Student: The target is an Actinomycetes protein containing a translation elongation factor EFG/EF2 domain. Its sequence, possibly just one domain, is: MTEPRRFPPHPIRGVHVLRVPRGNCAPYINVTLDFEPAPEGFVFEAVDGVLDDWEWPEDVPSFLNHLVAGIEEELRHEDYGVVVATRAVLRHARAHQVDSGEYSFMLGGKYAVQEALGRAFGLTRRERGLH

The starting binder is a nanobody: QVQLVESGGGVVQPGRSLRLSCAASGSSGIIRFSGWYRQAPGKQRELVASISDGGGRTNYADSVKGRFTISRDNSKNTMYLQMNSLKPEDTAVYYCYAIMYPANGGGRFWLEIYWGQGTQVTVSS

This is the structural model for those sequences.
Amino acid sequence: MTEPRRFPPHPIRGVHVLRVPRGNCAPYINVTLDFEPAPEGFVFEAVDGVLDDWEWPEDVPSFLNHLVAGIEEELRHEDYGVVVATRAVLRHARAHQVDSGEYSFMLGGKYAVQEALGRAFGLTRRERGLH
Amino acid sequence: QVQLVESGGGVVQPGRSLRLSCAASGSSGIIRFSGWYRQAPGKQRELVASISDGGGRTNYADSVKGRFTISRDNSKNTMYLQMNSLKPEDTAVYYCYAIMYPANGGGRFWLEIYWGQGTQVTVSS
Repeated sequence: MTEPRRFPPHPIRGVHVLRVPRGNCAPYINVTLDFEPAPEGFVFEAVDGVLDDWEWPEDVPSFLNHLVAGIEEELRHEDYGVVVATRAVLRHARAHQVDSGEYSFMLGGKYAVQEALGRAFGLTRRERGLH
Repeated sequence: QVQLVESGGGVVQPGRSLRLSCAASGSSGIIRFSGWYRQAPGKQRELVASISDGGGRTNYADSVKGRFTISRDNSKNTMYLQMNSLKPEDTAVYYCYAIMYPANGGGRFWLEIYWGQGTQVTVSS
């Protein structure tokens, strides 16, 4: 029996998701994450100074909690077929007063996972199905 | 349960100083960010100062820059606001806040914000 692959198989650092609005209703996204092997499950951390440019501290819990939810939800998507053994580390995040929110941070988390999976395995596992 | 307790408010003359304290109790979490808001009668609450958990980043409202200094003493789990050169316009109820991250999370990690009950600062001749 072939064991499912663990994500990440090795440290994947400097995953930067940048989306700058170019039209109506486009979210601003600017987060930088590392993904590191963990013994089991999902762990999230943020480095000291991660929000040095953040001006609205009361929004931090909501925005970051949605970032974390996006990461974990995407990692557990059945199409990838990976064992989640992941420590996600937030290195930097910025928010835009108008174009950032809970949804933009959730998307940032999902996009960061998609990028990290591409780096780890070369192709999205959704395109190949599950083994 | 986390509780924030402010102290140090009072009535002072213009040009004098006050030092506000905000002590956190009952917490097993890690404070990531903390700071002070104030609300004057008939006005909206405004951010006065904030400080990151490492103490490396501070932010101040323009109206208090150069007069107020925020600091933390992690050994006492206490945050301070030194208010120098006080003006009548500084009269308000001052509220501390803290954003906390669980210290011991084997499961999901999430942040919460906590508020103090407020302390009155009155600057009048």

Where does it sit?

Tutor: On a site made of a strand, an acidic loop and a helical stretch. Structures and outcomes here all come from computation, not from measurement. Numbering runs sequentially along each chain, without an antibody scheme.

The binder's CDR3 does much of the packing: Tyr97 and Ile99 meet target Pro57, Phe109 meets target Phe44, and Leu111 meets target Pro61 and Leu64. CDR1 reaches the target backbone around Ala46, and CDR2 faces the acidic loop. Each design is compared with the best so far, the baseline.

Student: Predict the consequence of F33Q+S52N+T58A for target engagement.

Tutor: Probably stronger engagement, so this becomes the baseline. In CDR1, Phe33 only grazes target Leu51, whereas Gln33 hydrogen-bonds to its backbone. In CDR2, Asn52 brushes target Asp48 where serine has no lasting contact, and position 58 stays off the target. Binder Trp115 also gains packing against target Glu58. An amide may suit exposed backbone better than a ring does, but the three edits cannot be separated.

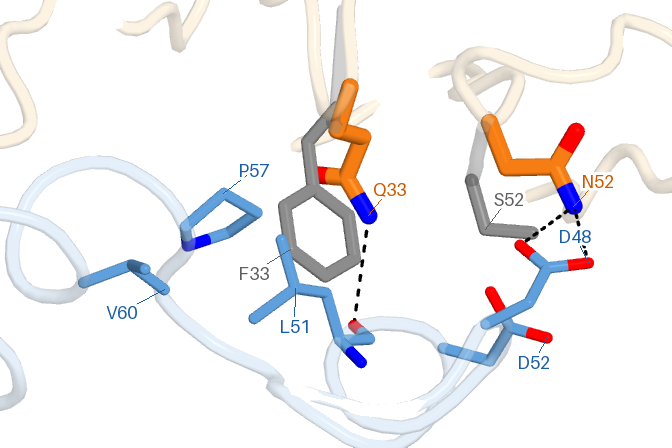
F33Q+S52N near target Asp48, Leu51 and Asp52, with old side chains gray, new ones orange and target residues blue. These views use one predicted model apiece and draw its polar contacts as dashes; the text follows the consensus of the predictions, so the two can differ.

Student: Does R32L+G54S+G56R disrupt the binder's association with the target?

Tutor: No, association is predicted to improve, and all three edits join the baseline. Arg32 hydrogen-bonds to the backbone of target Ala46; Leu32 instead nestles against Ala46, Val50 and Leu51, a nonpolar patch that plausibly suits it. Unlike glycine, Ser54 bonds to target Asp48 through both backbone and hydroxyl, good donors for a carboxylate. Arg56 finds no stable partner.

Binder Asn52 and the Asp53 backbone also engage target Asp48, and binder Tyr101 now bonds to the target's Ala46 backbone. The Gln33 hydrogen bond and some CDR3 packing are lost.

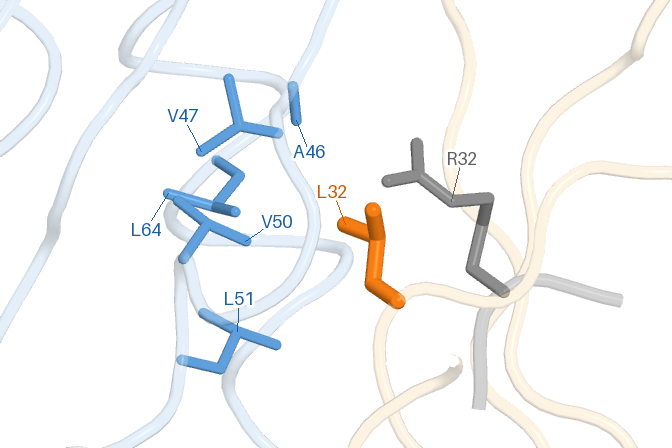
R32L beside target Ala46, Val50 and Leu51.

Student: Is the L32I+S54G+I113L design a weaker or stronger partner for the target?

Tutor: Much weaker, the prediction suggests, so the baseline stays. Ile32 keeps only target Leu51 from the nonpolar patch, perhaps because it branches closer to the backbone. Gly54 loses both bonds to target Asp48, and binder residues 52 and 53 let go of it too. In CDR3, Leu113 adds target Glu58 to the existing Pro61 contact. The losses around positions 32 and 54 seem the likelier causes.

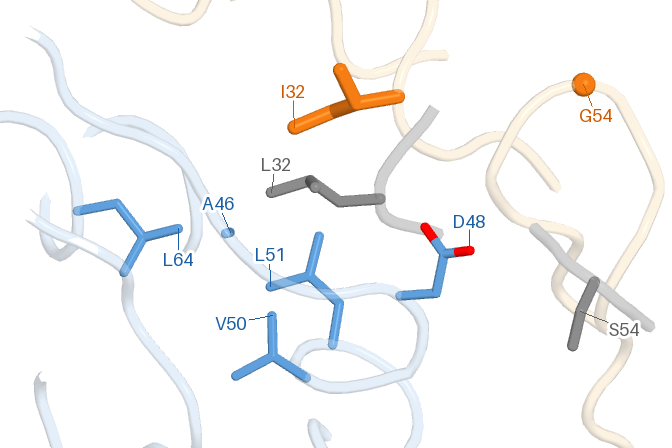
L32I+S54G with target Ala46, Asp48, Val50 and Leu51.

Student: Is N52S+R57S worse at binding the target than the baseline?

Tutor: No, it is predicted to be about equivalent, and is not carried forward. Asn52 rests against target Asp48, while Ser52 hydrogen-bonds to it. Arg57's packing and salt bridge with target Asp52 give way to a serine hydrogen bond. Small polar residues apparently serve about as well along this part of the acidic loop.

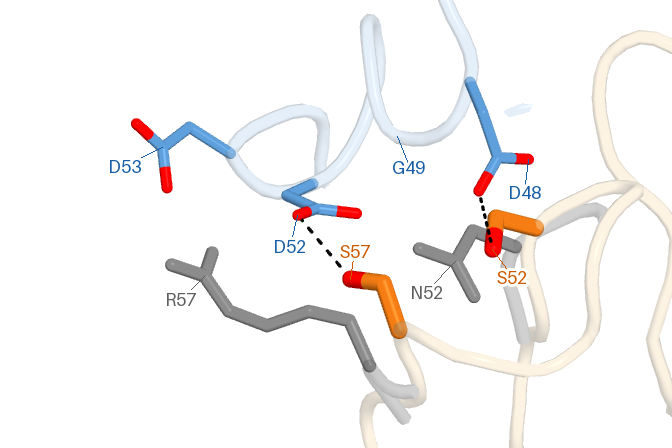
N52S+R57S near target Asp48, Gly49, Asp52 and Asp53.

Student: Following N52G+R57V+L111A, how does the binder compare with the baseline?

Tutor: It is expected to bind comparably, leaving the baseline unchanged. Gly52 and Val57 give up their predecessors' contacts with target Asp48 and Asp52. Ala111 no longer reaches target Leu64, but retains Pro61 and the backbone hydrogen bond to Asn65. Neighbors may compensate: binder Arg56 forms a salt bridge with target Asp52, and binder Phe109 covers target Leu64.

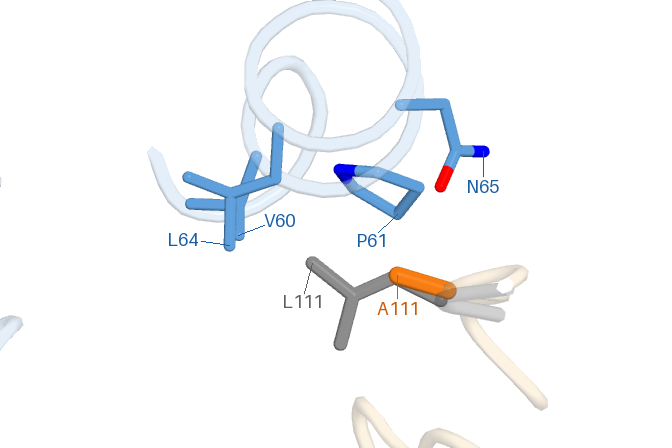
L111A beside target Pro61, Leu64 and Asn65.

Student: Rate Q33V+F109L for its effect on binding.

Tutor: Very harmful, by prediction, and it is dropped. Phe109 lies against target Phe44 and Val68, whereas Leu109 merely skims Phe42 and Asn65. Position 33 has only glancing contacts as either glutamine or valine. Losing the ring from a hydrophobic surface is the more plausible cause, and new packing elsewhere in CDR3 does not make up the difference.

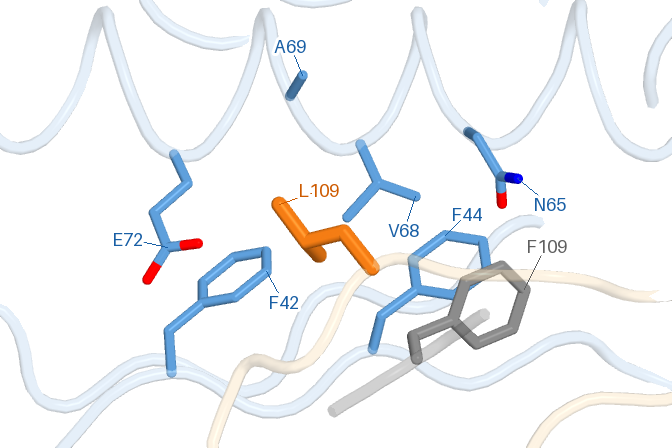
F109L among target Phe42, Phe44, Asn65 and Val68.

Student: What consequence do you predict for engagement with Q33I+Y97I?

Tutor: Probably far weaker engagement, so the baseline holds. There, Gln33 lightly touches target Leu51, Trp54 and Pro57, and Tyr97 sits against that proline. The edited binder cannot be placed reliably, so its contacts are unknown. Aromatic rings often pack well on proline, and isoleucine may be a poor substitute, but that is conjecture.

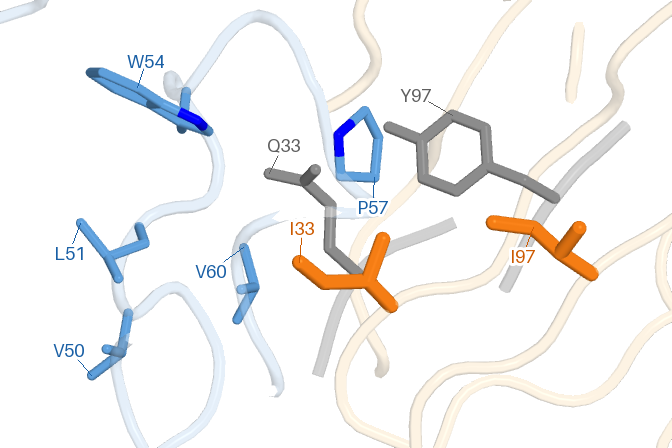
Q33I+Y97I with target Leu51, Trp54 and Pro57.

Student: Does N52Y+I113W disrupt association?

Tutor: Yes, modelled association is severely disrupted, and neither edit is kept. In the baseline, Asn52 contacts target Asp48 and Ile113 contacts target Pro61. Both replacements are much bulkier, so crowding is possible, but there is no trustworthy arrangement of the complex to show it at either position.

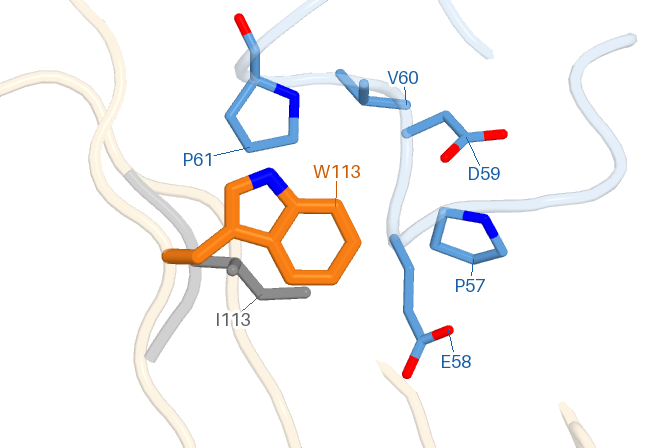
I113W laid onto the baseline's pose, near target Pro57, Glu58 and Pro61.

Student: Does S54K+F109M make a weaker or stronger partner?

Tutor: A far weaker one, it appears from the prediction, and the baseline stands. Lys54 leans on target Asp48 but lacks both of serine's hydrogen bonds, so an opposite charge does not guarantee a salt bridge. Met109 holds on to target Phe44 and loses Val68. Either loss, or both, could be responsible.

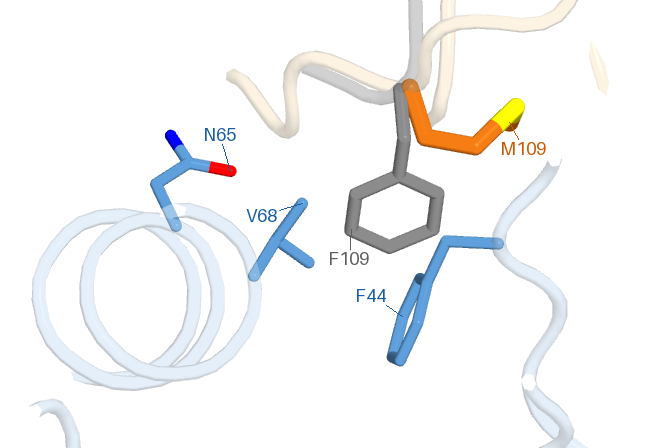
F109M beside target Phe44, Asn65 and Val68.

Student: Is Y97F+I99L+F109T worse at binding than the baseline?

Tutor: Yes, it is predicted to be much worse, and is set aside. In the baseline, Tyr97 and Ile99 share target Pro57, Ile99 also meets target Val60, and Phe109 covers target Phe44 and Val68. No dependable pose emerges after the edits. Threonine is the most drastic chemical change, but the two conservative edits could matter too.

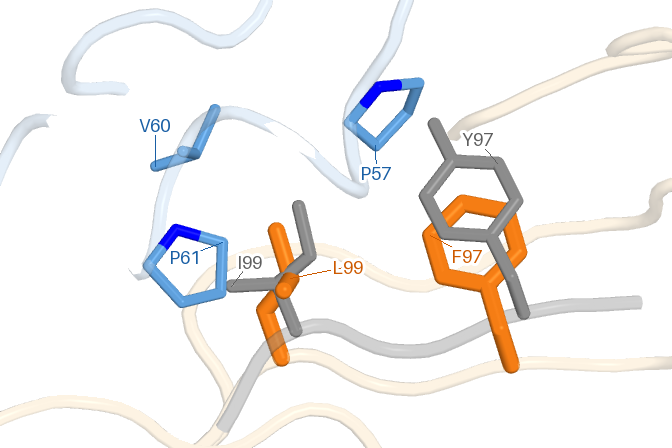
Y97F+I99L near target Pro57, Val60 and Pro61.

Student: Following S54T+L111Y, how does binding compare with the baseline?

Tutor: Computed binding is far worse, so these edits are left behind. Thr54 has a hydroxyl, yet hardly reaches target Asp48; its extra methyl may disturb the bonding geometry. Tyr111 retains leucine's contacts and adds target Phe44 and a hydrogen bond to the Ala46 backbone. However, binder Tyr101 loses its own bond to that backbone, and binder Leu32 loses target Leu51. A new contact may simply displace an existing one.

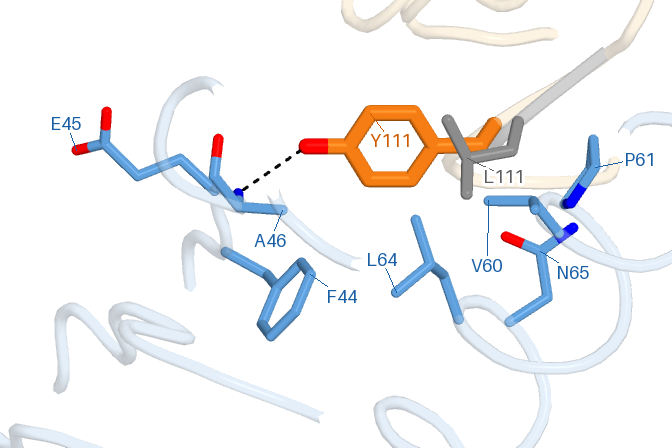
L111Y among target Phe44, Ala46, Pro61, Leu64 and Asn65.

Student: Rate G107R+I113M for its effect on binding.

Tutor: Highly beneficial, by prediction, and this becomes the baseline. Ile113 touches target Pro61, whereas Met113 lies along Pro57 and Glu58, perhaps helped by its flexible, unbranched chain. Position 107 has no persistent contact before or after, although arginine's charge could complement this acidic site from a distance. Binder Asn52 gains a hydrogen bond to target Asp48, while binder Asn59 loses one to the target's Asp52 backbone. Neither edit can take sole credit.

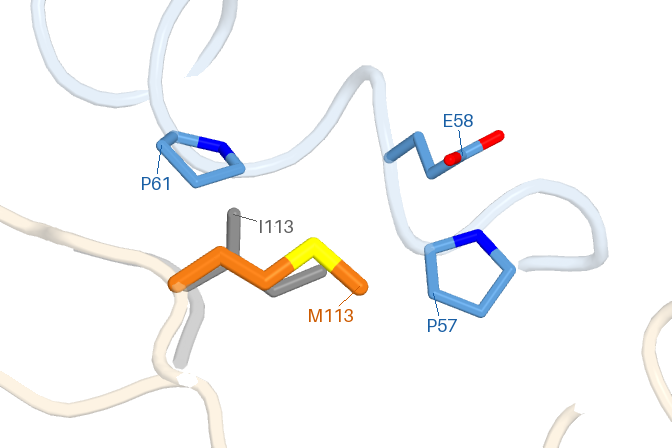
I113M beside target Pro57, Glu58 and Pro61.

Student: Predict what Q33N+F109Y does to engagement.

Tutor: Probably weaker engagement, so the baseline is retained. Asn33 grazes target Leu51 and Pro57 just as glutamine does. Tyr109 keeps target Phe44 but loses Val68, and neighboring binder Trp110 comes away from target Asn65. The added hydroxyl may shift the ring on this nonpolar surface, though shortening residue 33 could contribute.

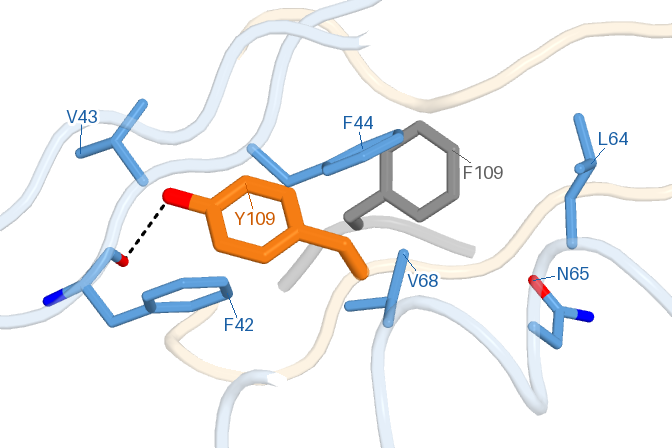
F109Y near target Phe44, Asn65 and Val68.

Student: Does D53G+N104T+G106V disrupt association?

Tutor: No, predicted association is essentially unaffected, and the baseline stays. Gly53 removes a negative charge close to target Asp48 while preserving the backbone hydrogen bond to it. In CDR3, Thr104 bonds to target Glu45 where asparagine has no regular partner, and position 106 remains out of contact. Binder Arg45 loses its salt bridge with target Glu58, which may offset those apparent gains.

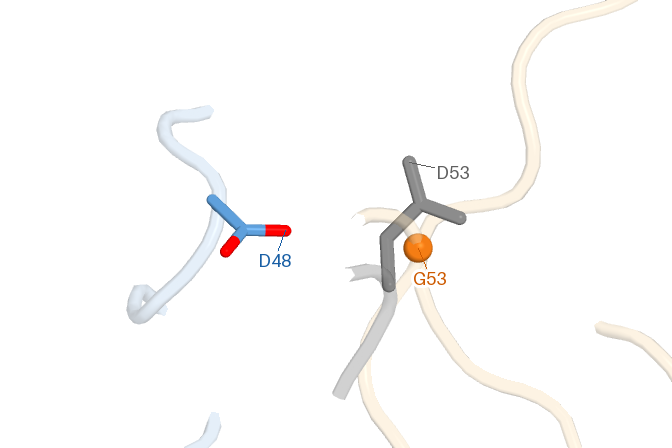
D53G beside target Asp48.

Student: Is N52S+D53G+R57S a weaker or stronger partner?

Tutor: Apparently neither, as modelled, so it is not adopted. Ser52 only brushes target Asp48 and Gly49, giving up asparagine's hydrogen bond to Asp48. Gly53 maintains its backbone bond, and Ser57 hydrogen-bonds to target Asp52 in place of arginine's packing. Again, removing the binder's negative charge at 53 brings no net gain alongside other edits.

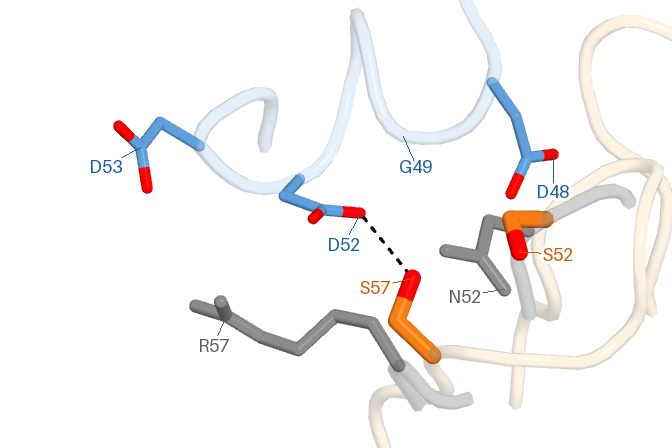
N52S+R57S with target Asp48, Gly49 and Asp52.

Student: Which design comes out best overall?

Tutor: The one carrying R32L+F33Q+S52N+G54S+G56R+T58A+G107R+I113M. It is predicted to bind far better than the starting nanobody, with a confidently modelled interface. Its sequence is: QVQLVESGGGVVQPGRSLRLSCAASGSSGIILQSGWYRQAPGKQRELVASINDSGRRANYADSVKGRFTISRDNSKNTMYLQMNSLKPEDTAVYYCYAIMYPANGGRRFWLEMYWGQGTQVTVSS

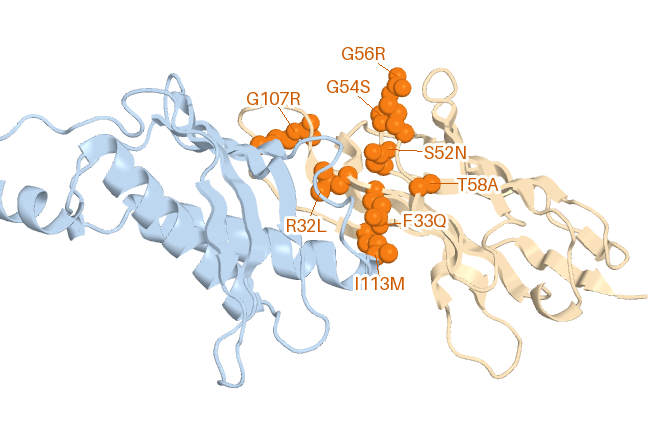
The whole final complex, with the target pale blue, the binder pale orange and side chains that differ from the start as orange spheres.

Student: What does this target want from a binder?

Tutor: The predictions favor closely fitted nonpolar packing alongside hydrogen bonds to target Asp48. Because edits come in groups, each individual preference is an inference.

On the binder, they favor leucine at 32 for target Ala46, Val50 and Leu51, a small serine donor at 54 for target Asp48, and phenylalanine at 109 to span target Phe44 and Val68. Around target Pro57 and Glu58, the favored design has aromatic Tyr97, aliphatic Ile99 and flexible Met113, supported by framework Tyr37, Arg45, Leu47 and Trp115. The evidence for Met113 is shared with Arg107. Binder position 111 bonds to target Asn65 through its backbone and accepts leucine or alanine, while binder positions 52, 53 and 57 tolerate smaller side chains.

The predictions argue against replacing binder Ser54 or Phe109, even with close relatives. They also suggest caution over changing Leu32, Gln33, Tyr97 or Ile99, and over putting bulky aromatics at 52, 111 or 113.